# Substitutions in a minibinder against a bacterial transcriptional regulator

Target, a bacterial transcriptional regulator or one domain of it: MDQVEIFKALSNKTRLQILAWLKEPAVNFPEQPAGADFETVGVCVGQIQLKSGLSQSTISEYLSILQRAELISSTRIGQWTYYKRNKEGLEKLSEIINTAL

Starting minibinder, 80 residues: MSKLDKELLKFPPKNRKAIKKIIEEQGSDYEKSKEEIKEEVENTKELVKEAKEDDELGKILKGMLKLLKMVYEVLDKLVN

Computed backbone of the complex, before any changes:
């Protein structure tokens, strides 16, 4: 991943808000059913869409951009997709950005 | 050597490639690019404030802000 890709992924206020929400999912989202624990799988895409107020296509695009940048990871259970922050990815990107400086 | 390349020499070697790539991505109208980067600098400042409790994201955003400010300075010199 190069620095331009990282910049593009992070240069959107709503995509950064999604990342902030996912840092503390229990504060930002309703409880999920047993077996879909926030720590294990993250937040259901439907709840992320609902909180953002954006269309399904826009949310899907934004989450894809964040996932390609390795800022979030996905888990699929049945028909449901969940996203959580990729802590290792965030640390790696921080090092890449700050080393380029 | 282009004027862009000459201005980049004023920055640490580690920053030059990233600055050049961002400027080239914005296009050849440097006055328009300067205005766009200025807006990105201001937007990123707000994001840094919003992420003050998020050490991981905060580090990334602060690095991006520093880079964007360097890009702005280069563009400013290019348009005089």
């Amino acid at each position: 991943m190069d620095q331009v890709e990282i910049f593009k992924a992070l240069s959107n206020k709503t995509r950064l808000q999604i990342l902030a929400w996912l840092k503390e999912p229990a504060v930002n989202f309703p409880e999920q059913p047993a077996g879909a624990d926030f720590e294990t799988v993250g937040v259901c895409v439907g709840q992320i869409q609902l909180k953002s107020g954006l269309s399904q296509s826009t949310i899907s695009e934004y989450l894809s951009i964040l996932q390609r940048a390795e800022l979030i990871s996905s888990t699929r259970i049945g028909q449901w997709t969940y996203y959580k922050r990729n802590k290792e990815g965030l640390e790696k990107l921080s090092e890449i950005i700050n080393t380029a400086l | 050597m282009s004027k862009l390349d000459k201005e980049l020499l004023k920055f640490p070697p580690k920053n030059r490639k990233a600055i050049k790539k961002i400027i080239e991505e914005q296009g050849s109208d440097y006055e328009k690019s300067k205005e766009e980067i200025k807006e990105e600098v201001e937007n990123t400042k707000e994001l840094v404030k919003e992420a003050k409790e998020d050490d991981e994201l905060g580090k990334i955003l602060k690095g991006m802000l520093k880079l964007l400010k360097m890009v702005y300075e280069v563009l400013d010199k290019l348009v005089n």

The site is mostly helical and draws on both ends of the target chain, from Asp2 to Lys23 and from Arg85 to Leu101, mixing hydrophobic and charged side chains. All structures and binding changes described here are computational predictions, not experimental observations. Each mutant is made from, and compared with, the current lead. At first this is the starting design, which cannot be placed reliably on the target.

## N15Q

The N15Q mutant ranks better and becomes the current lead. It adopts a defined pose in which Gln15, in binder helix 2, hydrogen bonds to the backbone of target Leu101. The longer amide may help here, but without a reliable starting pose the contacts cannot be compared.

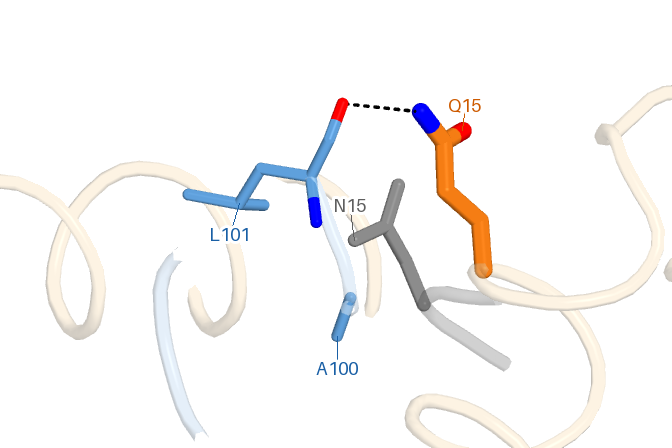
N15Q beside target Ala100 and Leu101, with the old side chain in gray, the new one in orange and target residues in blue. The close-ups each come from a single predicted structure, whose polar contacts are dashed; the text counts only contacts that most of the models share.

## K66E

K66E leaves predicted binding about the same and is not kept. Lysine and glutamate at this helix 4 position both rest against target Leu101, suggesting that their charge matters little. Binder Leu57 loses contact with target Leu16 at no evident cost.

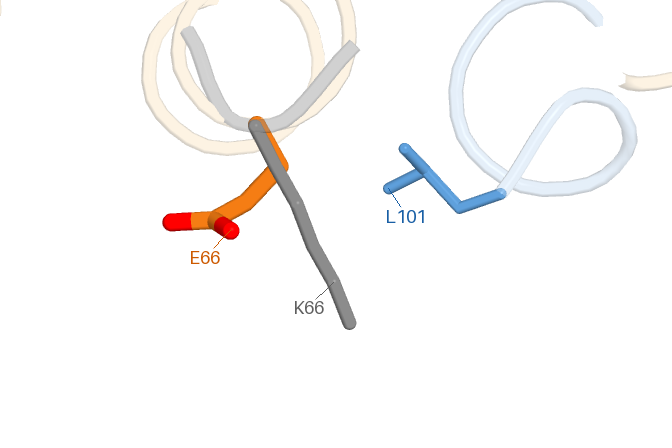
K66E beside target Leu101.

## K59N and M64L

Together, K59N and M64L are expected to reduce affinity, and both are dropped. In helix 4 of the lead, Lys59 grazes target Ser94 and Asn98, while Met64 packs against target Phe7 and Ile97. The mutant has no reliable pose. Branched leucine may fit that hydrophobic surface less well than flexible methionine, but neither substitution is tested alone.

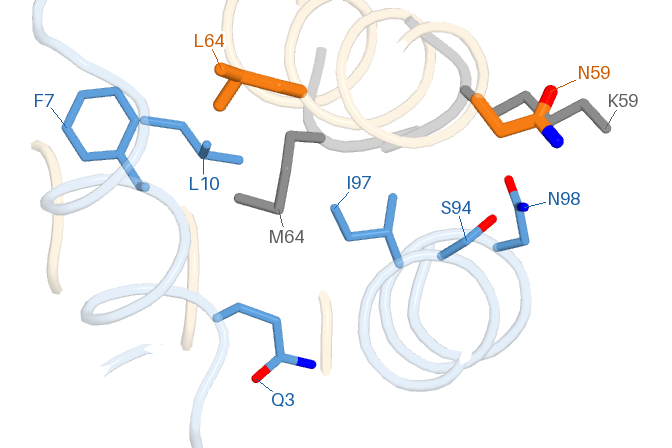
M64L and K59N with target Gln3, Phe7, Leu10, Ser94, Ile97 and Asn98.

## K14H and D54N

The mutant carrying K14H and D54N ranks worse and is set aside. In the lead, Lys14 of helix 2 lies against target Thr99, and loop residue Asp54 forms salt bridges with target Lys23 and Arg85. The mutant's placement is uncertain. Removing a negative charge beside these basic residues may contribute, though its effect cannot be separated from that of K14H.

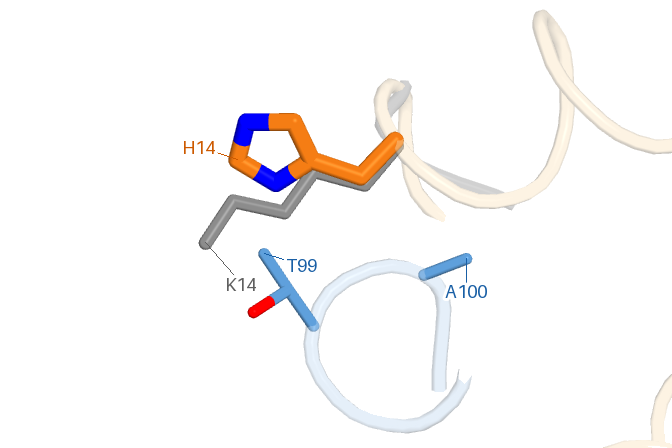
K14H, with the mutant laid onto the earlier design's pose, near target Thr99 and Ala100.

## G63K

With G63K, predicted binding is weaker, so glycine stays. Gly63 of binder helix 4 lies just within reach of target Ile97, Asn98 and Leu101, and with lysine the binder no longer settles into a clear pose. There may be too little room here for a long side chain.

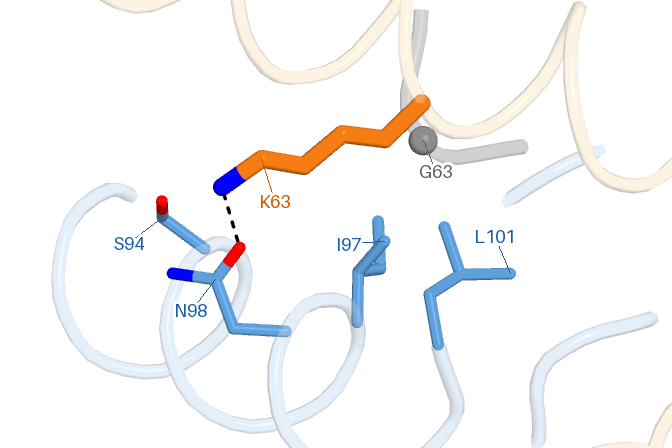
G63K among target Ser94, Ile97, Asn98 and Leu101.

## L47A

L47A is expected to enhance affinity and joins N15Q in the current lead. Leu47 of binder helix 3 packs against target Leu16, which alanine only brushes. Elsewhere, binder Glu40, Met64 and Leu67 gain contacts with target Ser11, Ile6 and Leu101, respectively, while binder Asp54 loses its salt bridge to target Lys23. The benefit may therefore come from a resettling of the wider interface.

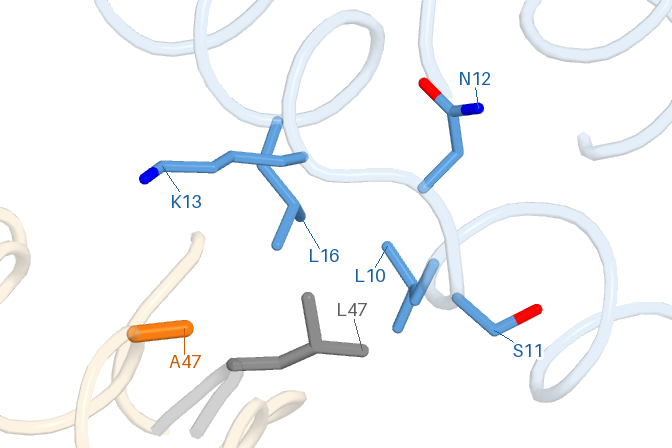
L47A with target Leu10, Ser11, Asn12, Lys13 and Leu16.

## K59E

The K59E mutant ranks level with the lead and is not adopted. Glutamate keeps the faint contact with target Ser94 but not that with Asn98, and binder Met64 comes away from target Ile97. Tolerance of a charge reversal suggests that binder position 59 is peripheral.

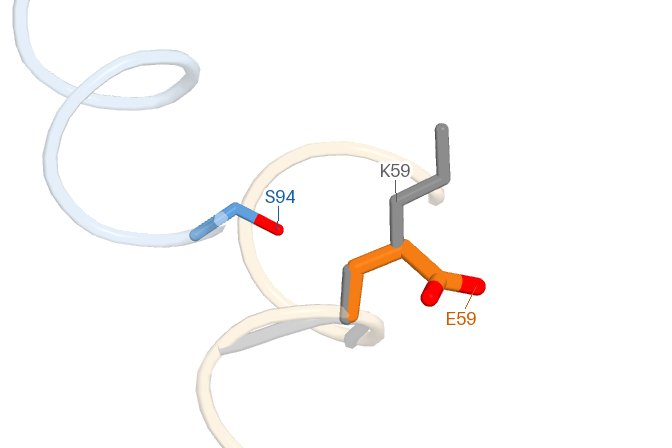
K59E beside target Ser94.

## L61R

The L61R mutant is expected to be a far weaker binder and is discarded. Leu61 of binder helix 4 makes only light contact with target Leu10 and Leu16, yet arginine leaves no dependable pose. A large charged group probably suits these nonpolar surroundings poorly, and it may also disturb the binder's own core.

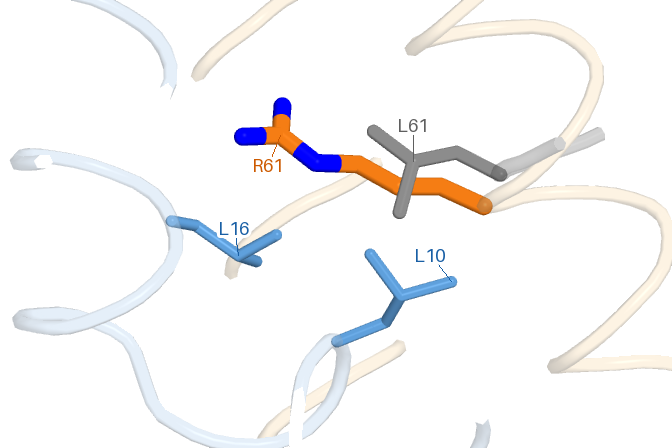
L61R near target Leu10 and Leu16.

## K21W

K21W ranks far worse, and the lead is unchanged. Lys21 of binder helix 2 forms a salt bridge with target Asp2, whereas the tryptophan mutant cannot be placed with confidence. The lost charge, the bulk of the ring or both could be responsible.

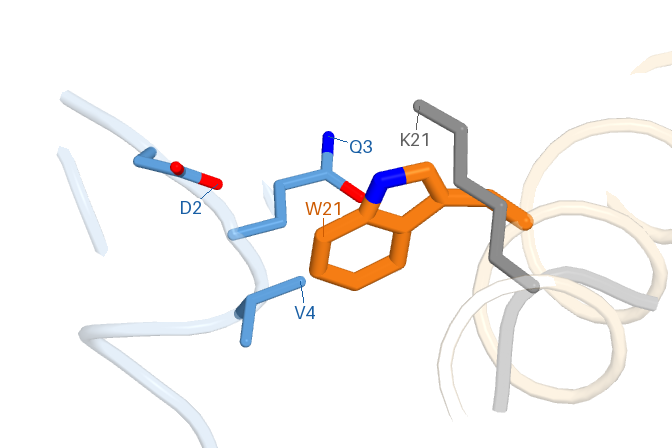
K21W with target Asp2, Gln3 and Val4.

## K14W and D54W

Combining K14W and D54W weakens predicted binding, so neither is kept. Binder Trp14 skims target Thr99 and Ala100, as lysine does, and also Leu101. Binder Trp54 gives up aspartate's packing against target Lys23 and its salt bridge to Arg85. Binder Asp55 now pairs with both basic residues, while binder Glu56 loses its bridge to Arg85. This rearrangement may compensate only partly, but again the two substitutions are confounded.

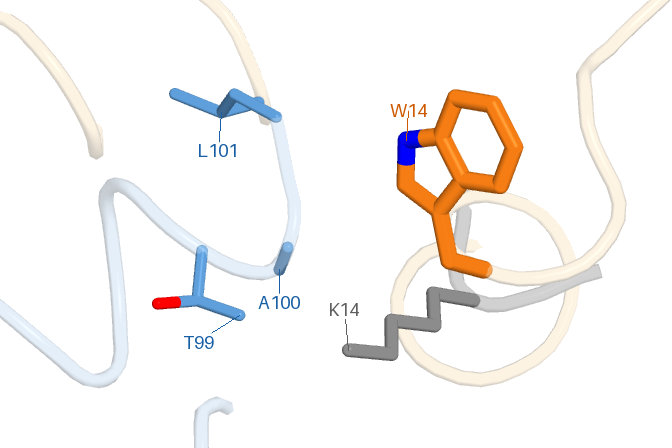
K14W near target Thr99, Ala100 and Leu101.

## G63I

G63I is expected to reduce affinity and is rejected. Isoleucine packs against target Ile97, which glycine hardly reaches, and binder Lys21 gains contact with target Val4. However, binder Leu67 loses its contacts with target Gln3 and Leu101. As with lysine, added bulk may keep helix 4 from seating closely.

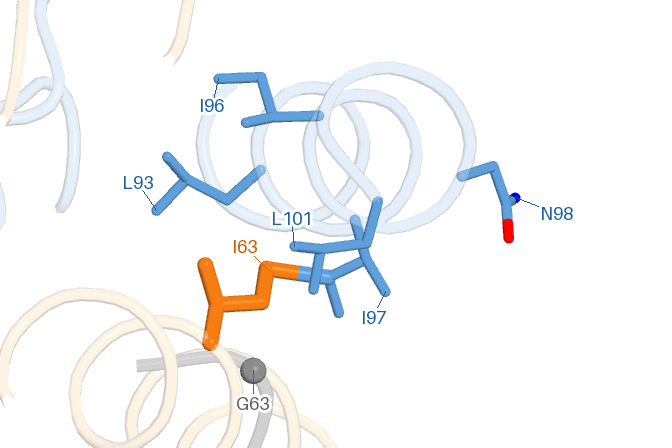
G63I among target Leu93, Ile96, Ile97, Asn98 and Leu101.

## Q15N

The reversion Q15N ranks about the same, and glutamine is retained. Binder Asn15 lacks the hydrogen bond to target Leu101, only grazing it and Ala100. Binder Lys21 gains contact with target Val4, while binder Glu25, Met64 and Leu67 part from target Lys8, Ile97 and Gln3, respectively. Despite the earlier gain from N15Q, that hydrogen bond appears dispensable in this background.

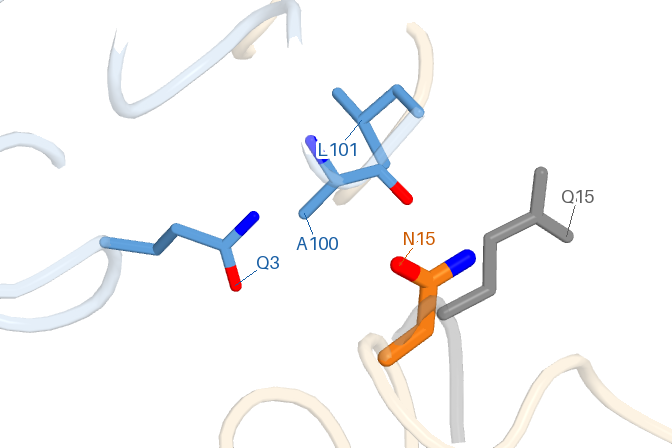
Q15N with target Gln3, Ala100 and Leu101.

## E40I

Predicted binding is far stronger with E40I, which enters the current lead. Glu40 of binder helix 3 lies against target Phe7 and Ser11, whereas isoleucine meets Phe7 and Lys8. A nonpolar side chain probably suits the aromatic ring and the lysine's hydrocarbon stem, and it avoids the cost of shielding a carboxylate from water.

Helix 2 also changes partners. Binder Ala18 moves from target Gln3 to Ala100, and binder Glu25 from target Val4 to the like-charged Asp2. Binder Lys21 loses its salt bridge to Asp2, so that pairing is not essential here.

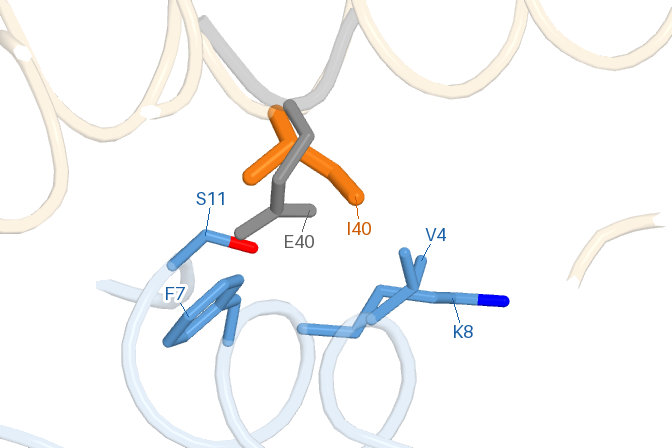
E40I, with the old binder laid onto the new pose, among target Val4, Phe7, Lys8 and Ser11.

## Q15H

Q15H makes no appreciable difference to predicted affinity and is not carried forward. Binder Gln15 now only brushes target Ala100 and Leu101. Histidine hydrogen bonds to the Ala100 backbone and packs against Leu101, but these closer contacts bring no evident benefit.

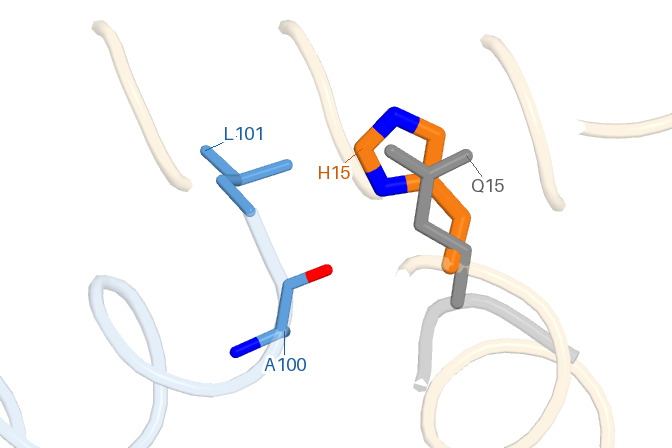
Q15H beside target Ala100 and Leu101.

## S33N and A47L

The mutant with S33N and A47L is expected to be a stronger binder and becomes the current lead. Both positions lie in helix 3. Residue 33 makes no persistent target contact as serine or asparagine. Where Ala47 grazes target Leu16, the restored leucine packs against Ser11, Asn12, Lys13 and Leu16. Binder Glu36 also gains contact with target Val4.

Since removing Leu47 helps earlier, Ile40 may have seated the helix in a way that now accommodates it. An indirect contribution from S33N cannot be excluded.

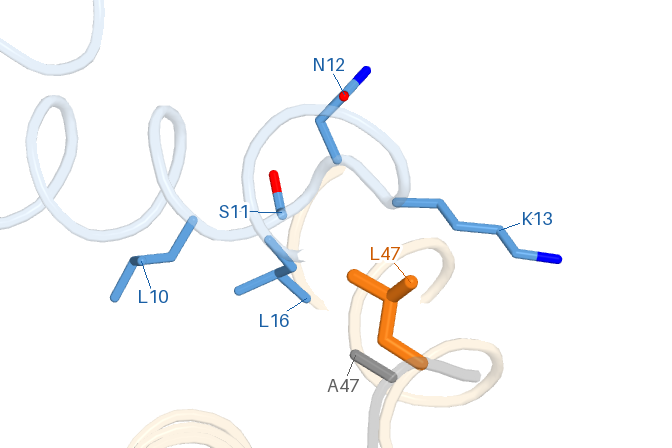
A47L with target Leu10, Ser11, Asn12, Lys13 and Leu16.

## Q15H, repeated

Made in the new lead, Q15H again ranks about the same and is left out. Histidine once more replaces glutamine's light contacts with a hydrogen bond to the backbone of target Ala100 and packing against Leu101.

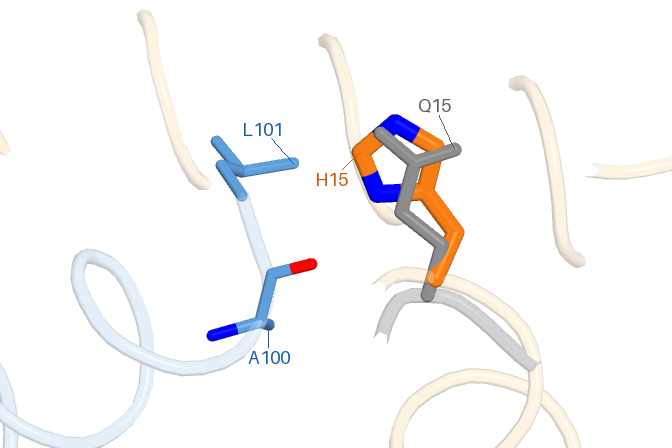
Q15H near target Ala100 and Leu101.

## K66Y

K66Y is expected to leave affinity essentially unchanged, so lysine remains. Tyrosine rests against target Leu101 just as lysine and glutamate do, suggesting that this contact needs no particular chemistry.

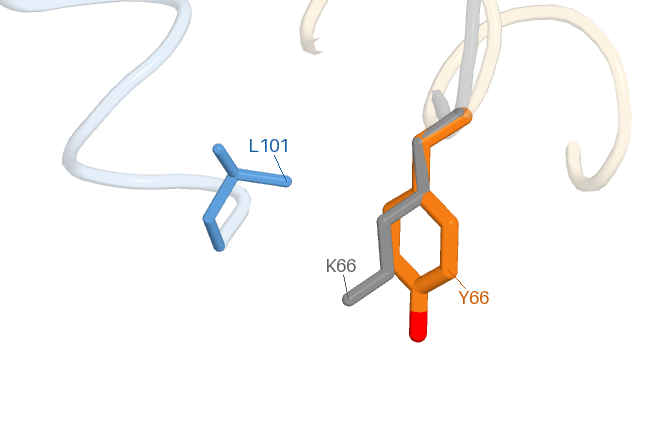
K66Y beside target Leu101.

## Q15E

The Q15E mutant ranks on a par with the lead and is not kept. In place of glutamine's faint contacts, binder Glu15 forms a hydrogen bond with target Ala100. The bond runs between the two backbones, so it makes no direct use of the new carboxylate.

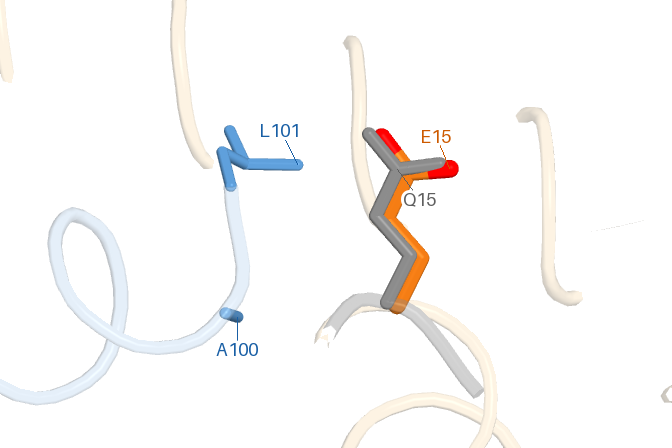
Q15E with target Ala100 and Leu101.

## The final design and what the target favors

The best design overall is the lead obtained with S33N and A47L: MSKLDKELLKFPPKQRKAIKKIIEEQGSDYEKNKEEIKEIVENTKELVKEAKEDDELGKILKGMLKLLKMVYEVLDKLVN

It differs from the start by N15Q, S33N and E40I, with position 47 back to leucine. It ranks far better than the starting design, and its interface is predicted with confidence.

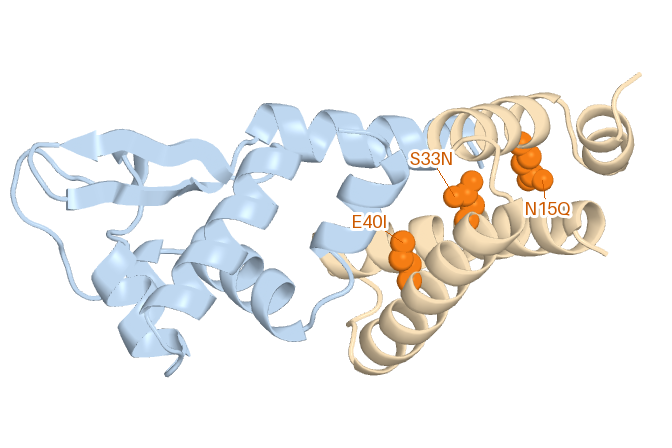
The whole final complex, with the target in pale blue, the binder in pale orange and side chains that differ from the start as orange spheres.

The predictions favor a hydrophobic center around target Phe7, formed by binder Ile40, Met64, Leu67 and Leu68. Replacing glutamate with isoleucine at position 40 gives the clearest gain. Nearby, binder Leu47 and Leu61 cover target Leu16, binder Leu57 meets target Leu19, and binder Ile60 lies on target Leu93 and Ser94. The preferred size at position 47 seems to depend on context, with leucine favored in the company of Ile40 and Asn33.

Around this center, the modelled interface pairs binder Glu50 and Glu56 with target Lys13 and Arg85, respectively, which suggests keeping these positions acidic. Binder Ile22, Glu25, Gln26, Glu36 and Ile37 gather around target Asp2 to Val4. Binder positions 15, 59 and 66 tolerate the single substitutions tried once a pose is established, but offer no further gain.

The predictions argue against bulky side chains at binder Gly63, arginine at Leu61 and tryptophan at Lys21. On the less direct evidence of paired substitutions, they also favor leaving Met64, Lys14 and Asp54 as they are.